# Side-chain requirements for a minibinder against Aeoliella L-carnitine dehydrogenase

A glutamate on an exposed strand is the most distinctive residue of this site, offering a binder both its backbone and its charged side chain. It belongs to L-carnitine dehydrogenase from Aeoliella, and the sequence used here may represent one domain of that protein. All structures and binding outcomes are computed predictions, not measurements.

Target sequence: MLLKPSIEQIKQLPHTYEADIPSDYLDEMGHMNVMWYTHLYGQGIRGFLNSVGFDRQYIEEQRCGTFALEKHVRYLSEVRVGENVAVYTRLVDCNGRLYHLMQYLVNETQQKLASTMETVSAHVDLNHRRMAEMPPHLTEAFEATAATHAELDWKSATCGVMGIR

Starting minibinder, 68 residues: MEFSEKREGNEIEVFADGILVGYIFAFPKLVGYNFSQAWYQMESEDDKKEIAKFVKKKAREWAKELNQ

That glutamate is target E18, which pairs with the binder's fourth strand. Nearby, the binder meets a target loop carrying P22, D24 and Y25, and a helical surface that includes W36, H39, Q43, G47, N50 and S51. Every substitution is made in the binder, on the best design so far, and is judged against that design.

Round 1. Y33F removes the hydroxyl from a fourth-strand tyrosine that lies against target E18 and hydrogen-bonds to it through both backbone and side chain. The design ranks better, and F33 is carried forward. The phenylalanine keeps the backbone pairing and rests on target H15 and E18, while binder K56 now also presses against E18. The hydroxyl appears dispensable, and its removal may let the lysine settle closer to the glutamate.

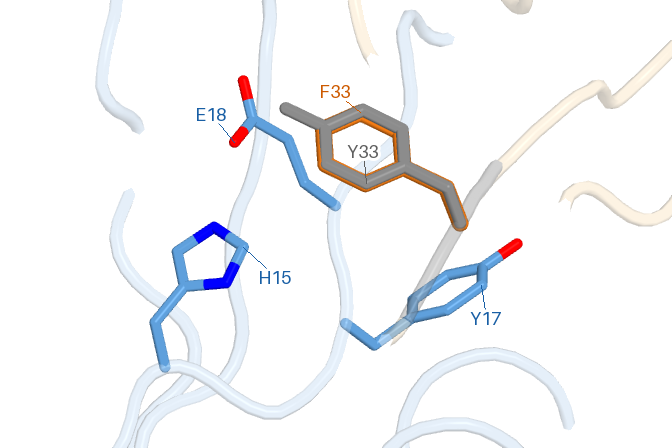
Y33F beside target H15, Y17 and E18, with the old side chain gray, the new one orange and target residues blue. In every panel, a dashed line is a polar contact in that particular model; a bond that most other predictions lack is treated as absent in the text.

Round 2. N34S shortens the next residue, an asparagine that hydrogen-bonds to the backbone of target Q43 and covers G47. The ranking is about the same, so N34 stays. Serine only grazes the target, and binder F35 loses its backbone hydrogen bond to target N50. New packing by binder Y23, F25 and L30 may offset these losses.

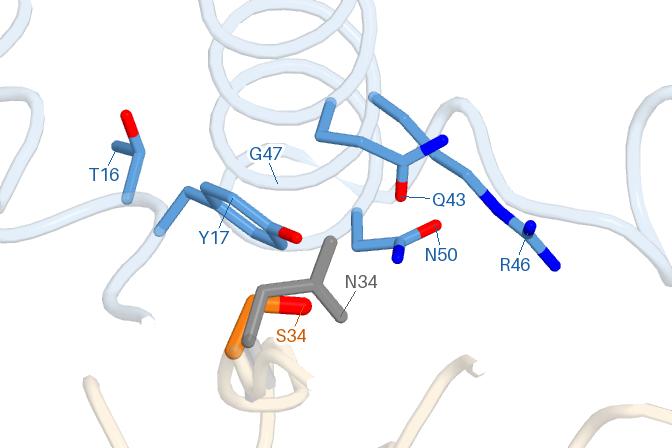
N34S with target T16, Y17, Q43, R46, G47 and N50.

Round 3. L30W enlarges a fourth-strand leucine that nestles against target A19, P22 and Y25, with a backbone hydrogen bond to Y25. By the model, this variant is less likely to bind. Tryptophan hydrogen-bonds to target Y17 and reaches W36, H39 and L40, but the bond to Y25 disappears, as does that between binder N34 and target Q43. The bulky ring probably gains its contacts by displacing the strand.

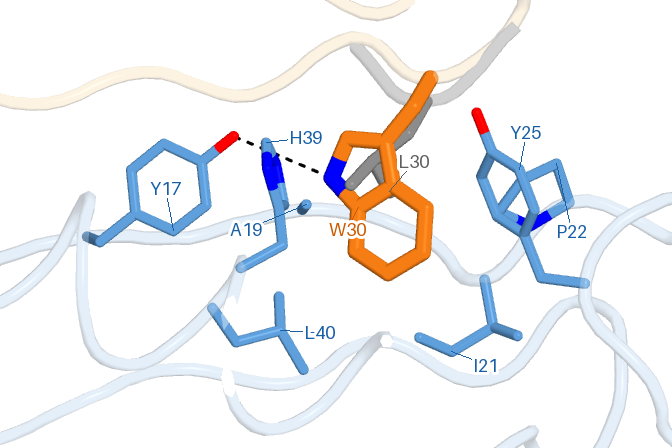
L30W among target Y17, A19, I21, P22, Y25, H39 and L40.

Round 4. In the second strand, E11P replaces a glutamate that forms a salt bridge with target R56. The result ranks far worse. Proline scarcely reaches the arginine, binder E13 loses its own bridge to it, and hydrogen bonds to target Y25 and Q43 also go. Because proline lacks an amide hydrogen and restricts the backbone, distortion of the sheet probably compounds the loss of charge.

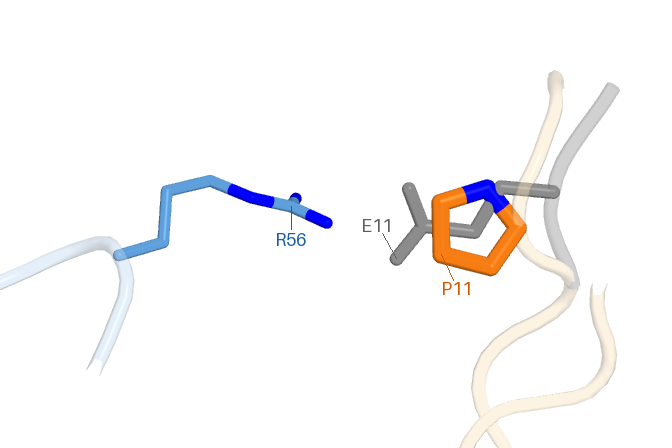
E11P next to target R56.

Round 5. F27H exchanges a third-strand phenylalanine, which rests on target W36 and H39 and makes a backbone hydrogen bond to Y25, for histidine. The model rates this design more likely to bind, and it becomes the best design so far, carrying both H27 and F33. The contacts are unchanged and do not explain the gain. A smaller, more polar ring may simply suit these partly polar aromatic neighbours.

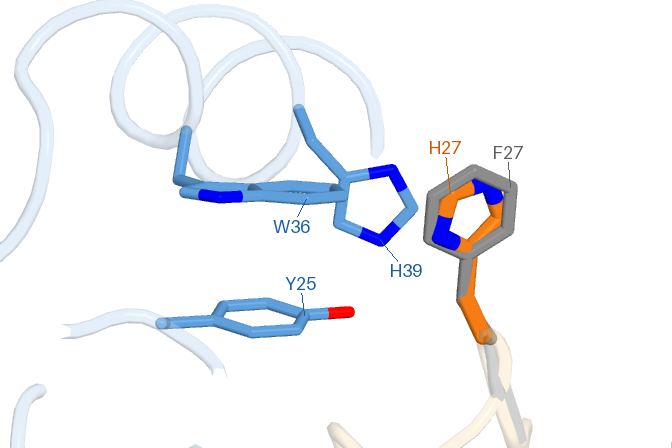
F27H with target Y25, W36 and H39.

Round 6. L30Q puts an amide in place of the leucine, which now touches target A19, I21, P22 and Y25. It ranks far worse. Glutamine hydrogen-bonds to target Y17 and H39 but gives up I21, and the new bonds probably fail to repay the cost of stripping water from the amide. As with tryptophan, reaching more of the target seems to matter less than a snug nonpolar fit.

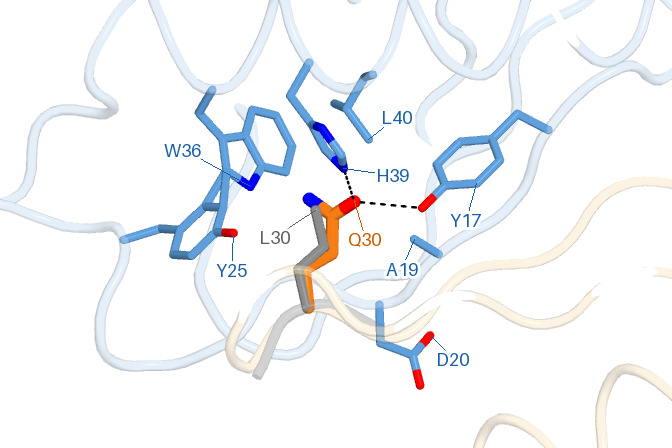
L30Q among target Y17, A19, D20, Y25, W36, H39 and L40.

Round 7. In the second helix, R60Y replaces the arginine that makes a salt bridge with target D20. Binding becomes far less likely, by the model. Tyrosine lies against D20 and hydrogen-bonds to target E18 and N84, while binder H27, N34 and F35 lose their original hydrogen bonds and others form to target N50. The likely cost is the missing charge pair, together with a shift across the interface.

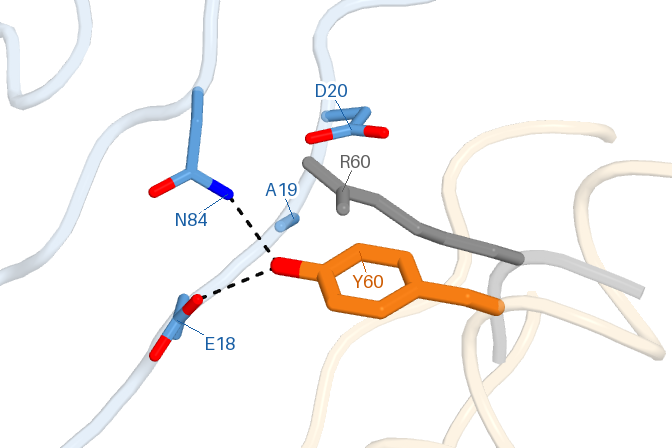
R60Y near target E18, A19, D20 and N84.

Round 8. E13Q neutralizes the other second-strand glutamate paired with target R56. The ranking hardly moves, and E13 is retained. Glutamine makes only marginal contact with the arginine, while binder L30 picks up target W36. This salt bridge seems to contribute little, perhaps because binder E11 still supplies a negative charge.

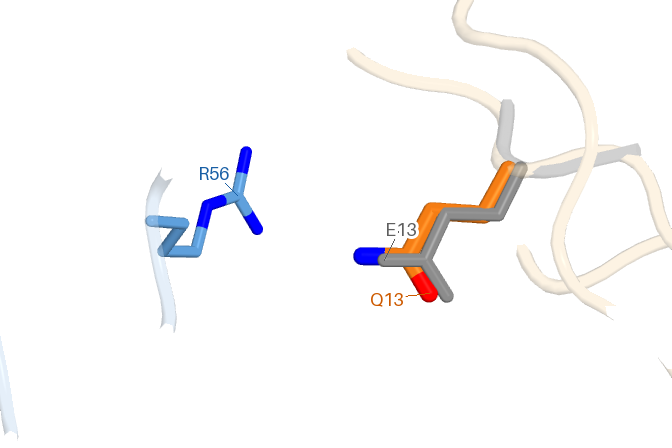
E13Q next to target R56.

Round 9. F33L substitutes leucine for the ring that lies on target E18 at the strand pairing. This design ranks far worse. Leucine preserves both the backbone bond and the packing with E18, but binder N34 and F35 lose their hydrogen bonds to target Q43 and N50. A new salt bridge from binder E11 to target R46 does not compensate. The flat ring may seat the strand in a way that leucine cannot.

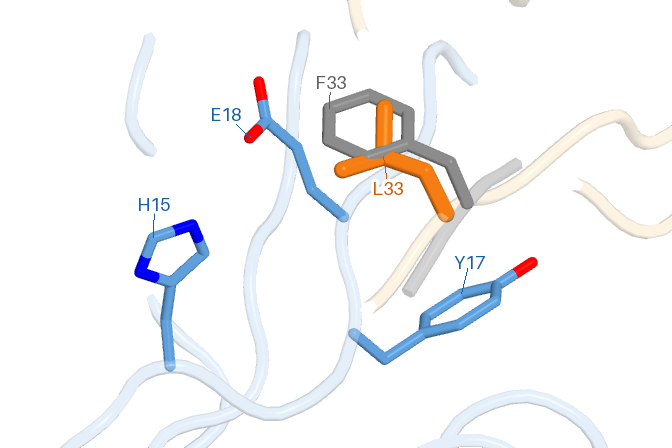
F33L beside target H15, Y17 and E18.

Round 10. V31Y places a large aromatic residue where a fourth-strand valine just brushes target E18, A19 and D20. The model finds the variant far less likely to bind. Tyrosine makes no substantial contact either, and binder H27, N34 and F35 lose their hydrogen bonds to target Y25, Q43 and N50, although N34 finds N50 instead. Valine favors strand geometry, so its role may be to shape the binder.

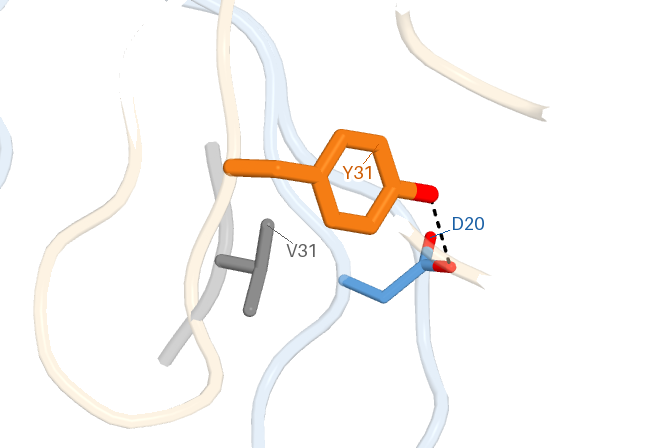
V31Y near target D20.

Round 11. H27Q replaces the histidine that leans on target W36 and H39 and bonds through its backbone to Y25. The substitution ranks worse. Glutamine retains only the contact with H39. Since phenylalanine and histidine both hold all of these partners, the position appears to need a ring, with polarity alone being insufficient.

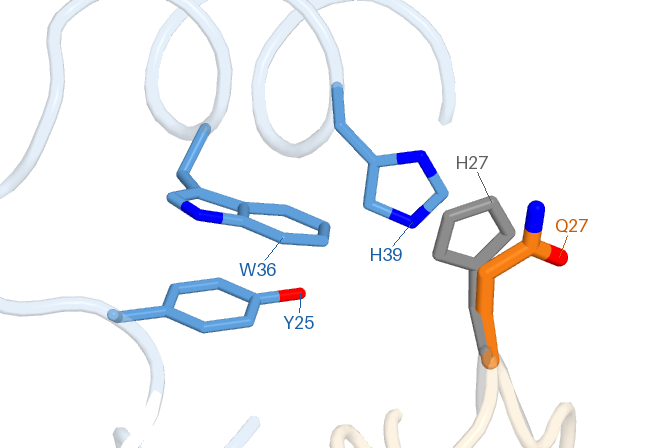
H27Q with target Y25, W36 and H39.

Round 12. V31M tries a flexible, unbranched side chain in place of the valine at the fringe of target E18, A19 and D20. It ranks far worse than the best design so far. Methionine hardly engages the target, and binder H27 loses its backbone bond to target Y25. Both replacements at position 31 break that bond, which suggests that the compact valine supports the local backbone.

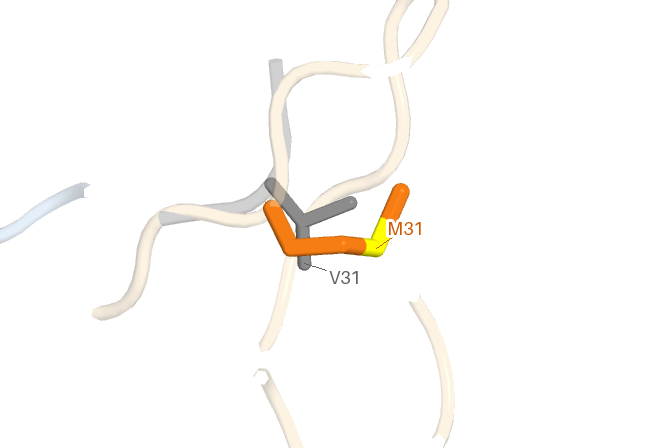
V31M, with no target residue close enough to be drawn.

Round 13. In the first helix, Y40F removes the hydroxyl from a tyrosine that hydrogen-bonds to the backbone of target H15 and sits against S51. By the model, binding is about as likely as before, and Y40 remains. Phenylalanine loses the hydrogen bond but keeps the contact with S51, implying that the hydroxyl adds little.

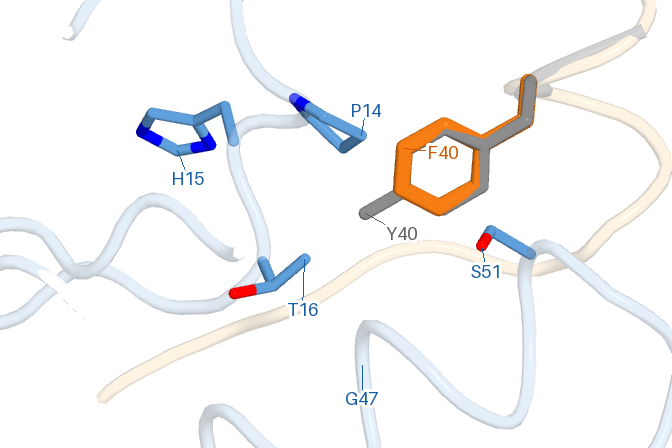
Y40F with target P14, H15, T16, G47 and S51.

Round 14. F33I puts a beta-branched residue in place of the phenylalanine that pairs with and covers target E18. The design ranks worse. Isoleucine keeps both interactions, and binder F35 gains contact with target H15, so the contacts do not account for the decline. Both aliphatic replacements fall short of the ring, though isoleucine's preference for strands may explain why it costs less than leucine.

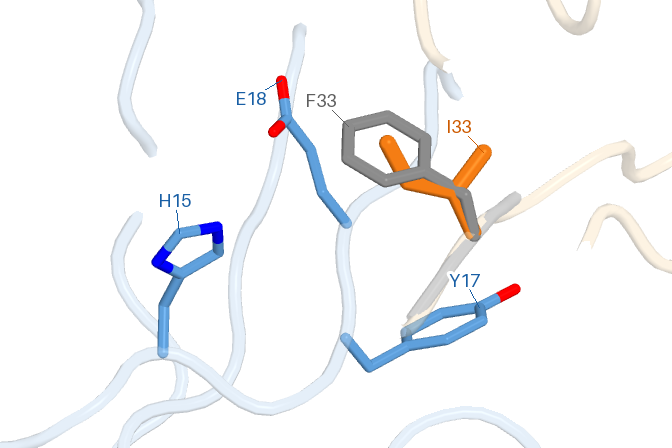
F33I beside target H15, Y17 and E18.

Round 15. Q37D introduces an acid in the first helix, where glutamine only skims target N50, S51, V52 and G53. The variant is less likely to bind, by the model. Aspartate lands close to target D55, and repulsion between the carboxylates is the probable cause. Even a position with little direct contact can feel nearby charge.

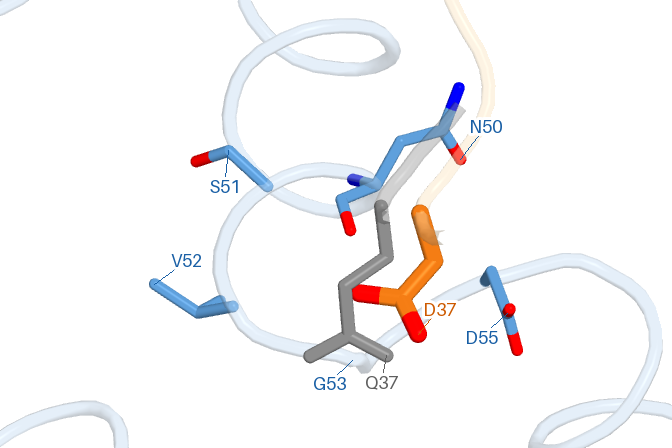
Q37D near target N50, S51, V52, G53 and D55.

Round 16. N34D converts the asparagine that covers target G47 and bonds to the Q43 backbone into an acid of similar shape. It ranks far worse. The model cannot place the binder reliably, so no new contacts can be described. Aspartate lacks asparagine's side-chain hydrogen-bond donor and would plausibly point a negative charge at a backbone carbonyl.

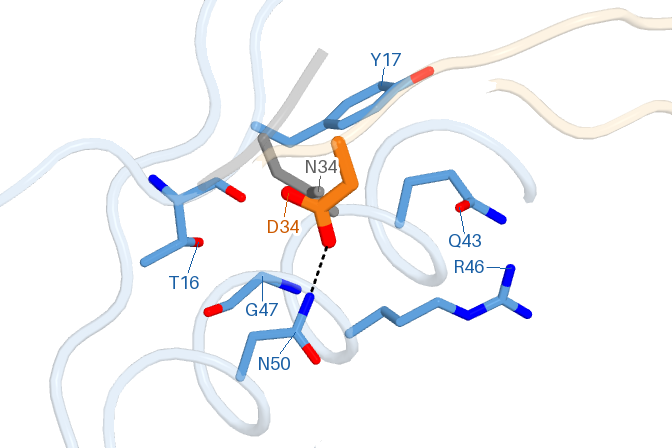
N34D with target T16, Y17, Q43, R46, G47 and N50.

Round 17. N34E gives the same position, facing target Q43 and G47, a longer acidic side chain. The model makes binding far less likely. Glutamate lies against target R46 and G47 without forming a salt bridge to the arginine. Given that neutral serine is tolerated and neither acid is, negative charge seems poorly accommodated against this helix.

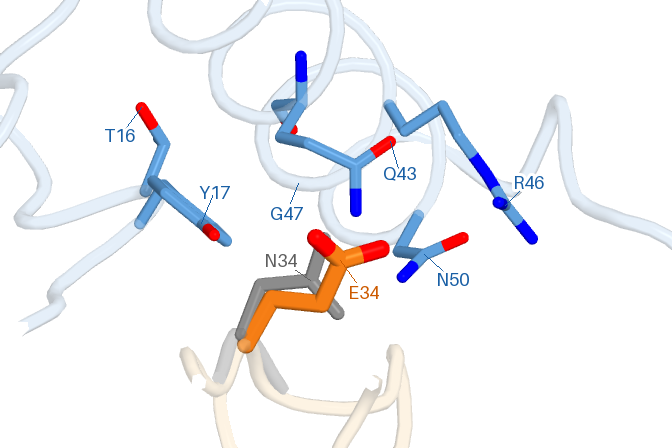
N34E with target T16, Y17, Q43, R46, G47 and N50.

Round 18. Y40A removes the whole ring that rests on target S51, along with the hydroxyl bonded to the H15 backbone. The truncated variant ranks far worse. Alanine is almost out of reach of S51, binder N34 switches its hydrogen bond from target Q43 to N50, and binder F35 loses its bond to N50. Comparison with phenylalanine suggests that the ring's bulk holds this end of the interface in place.

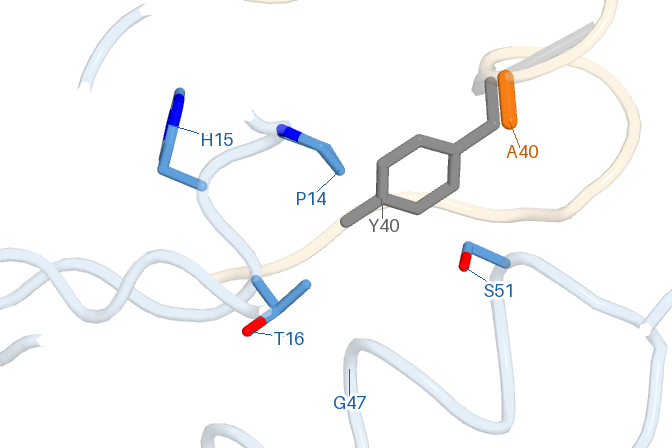
Y40A with target P14, H15, T16, G47 and S51.

Round 19. G32D adds a charged side chain to a fourth-strand glycine in light contact with target Y17, E18 and A19. By the model, the design is far less likely to bind. No dependable arrangement of the complex emerges. The glycine probably permits a close approach that aspartate obstructs, although this substitution cannot separate size from charge.

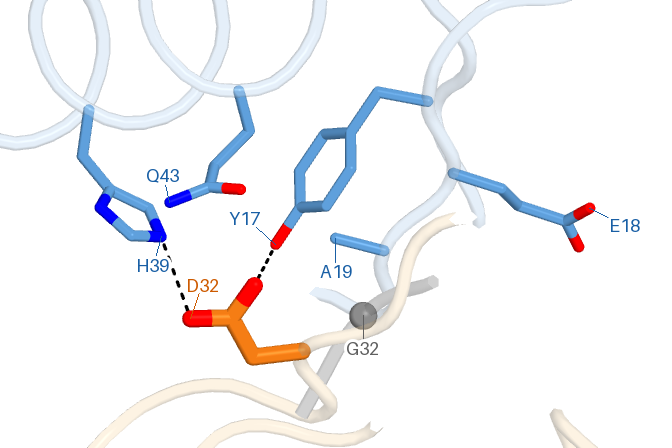
G32D among target Y17, E18, A19, H39 and Q43.

The best design overall carries Y33F and F27H. It ranks far better than the starting minibinder, and its interface is predicted with confidence.

Final sequence: MEFSEKREGNEIEVFADGILVGYIFAHPKLVGFNFSQAWYQMESEDDKKEIAKFVKKKAREWAKELNQ

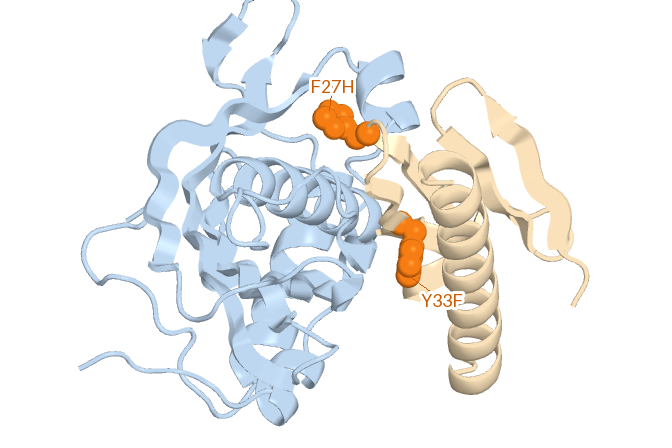
The final complex, with the target pale blue, the binder pale orange and the side chains changed by F27H and Y33F as orange spheres.

The predictions favor a binder whose fourth strand pairs closely with target E18. Along that strand they prefer leucine at position 30 for the patch formed by target A19, I21, P22 and Y25, followed by a compact valine at 31, glycine at 32, phenylalanine at 33 and a small neutral residue, asparagine or serine, at 34. Rings are favored on either side: histidine at binder position 27 against target W36 and H39, and tyrosine or phenylalanine at 40 against target S51. Among the charge pairs, binder R60 with target D20 appears worth preserving, whereas binder E13 can be neutralized while E11 remains beside target R56.

The predictions disfavor acids at binder positions 32, 34 and 37, proline at 11, larger side chains at 31, a bulky or polar replacement at 30, and loss of the ring at 27, 33 or 40. Added contacts do not by themselves improve predicted binding, and the favored side chains are those that fit while leaving the backbone pairing and its neighbouring hydrogen bonds intact.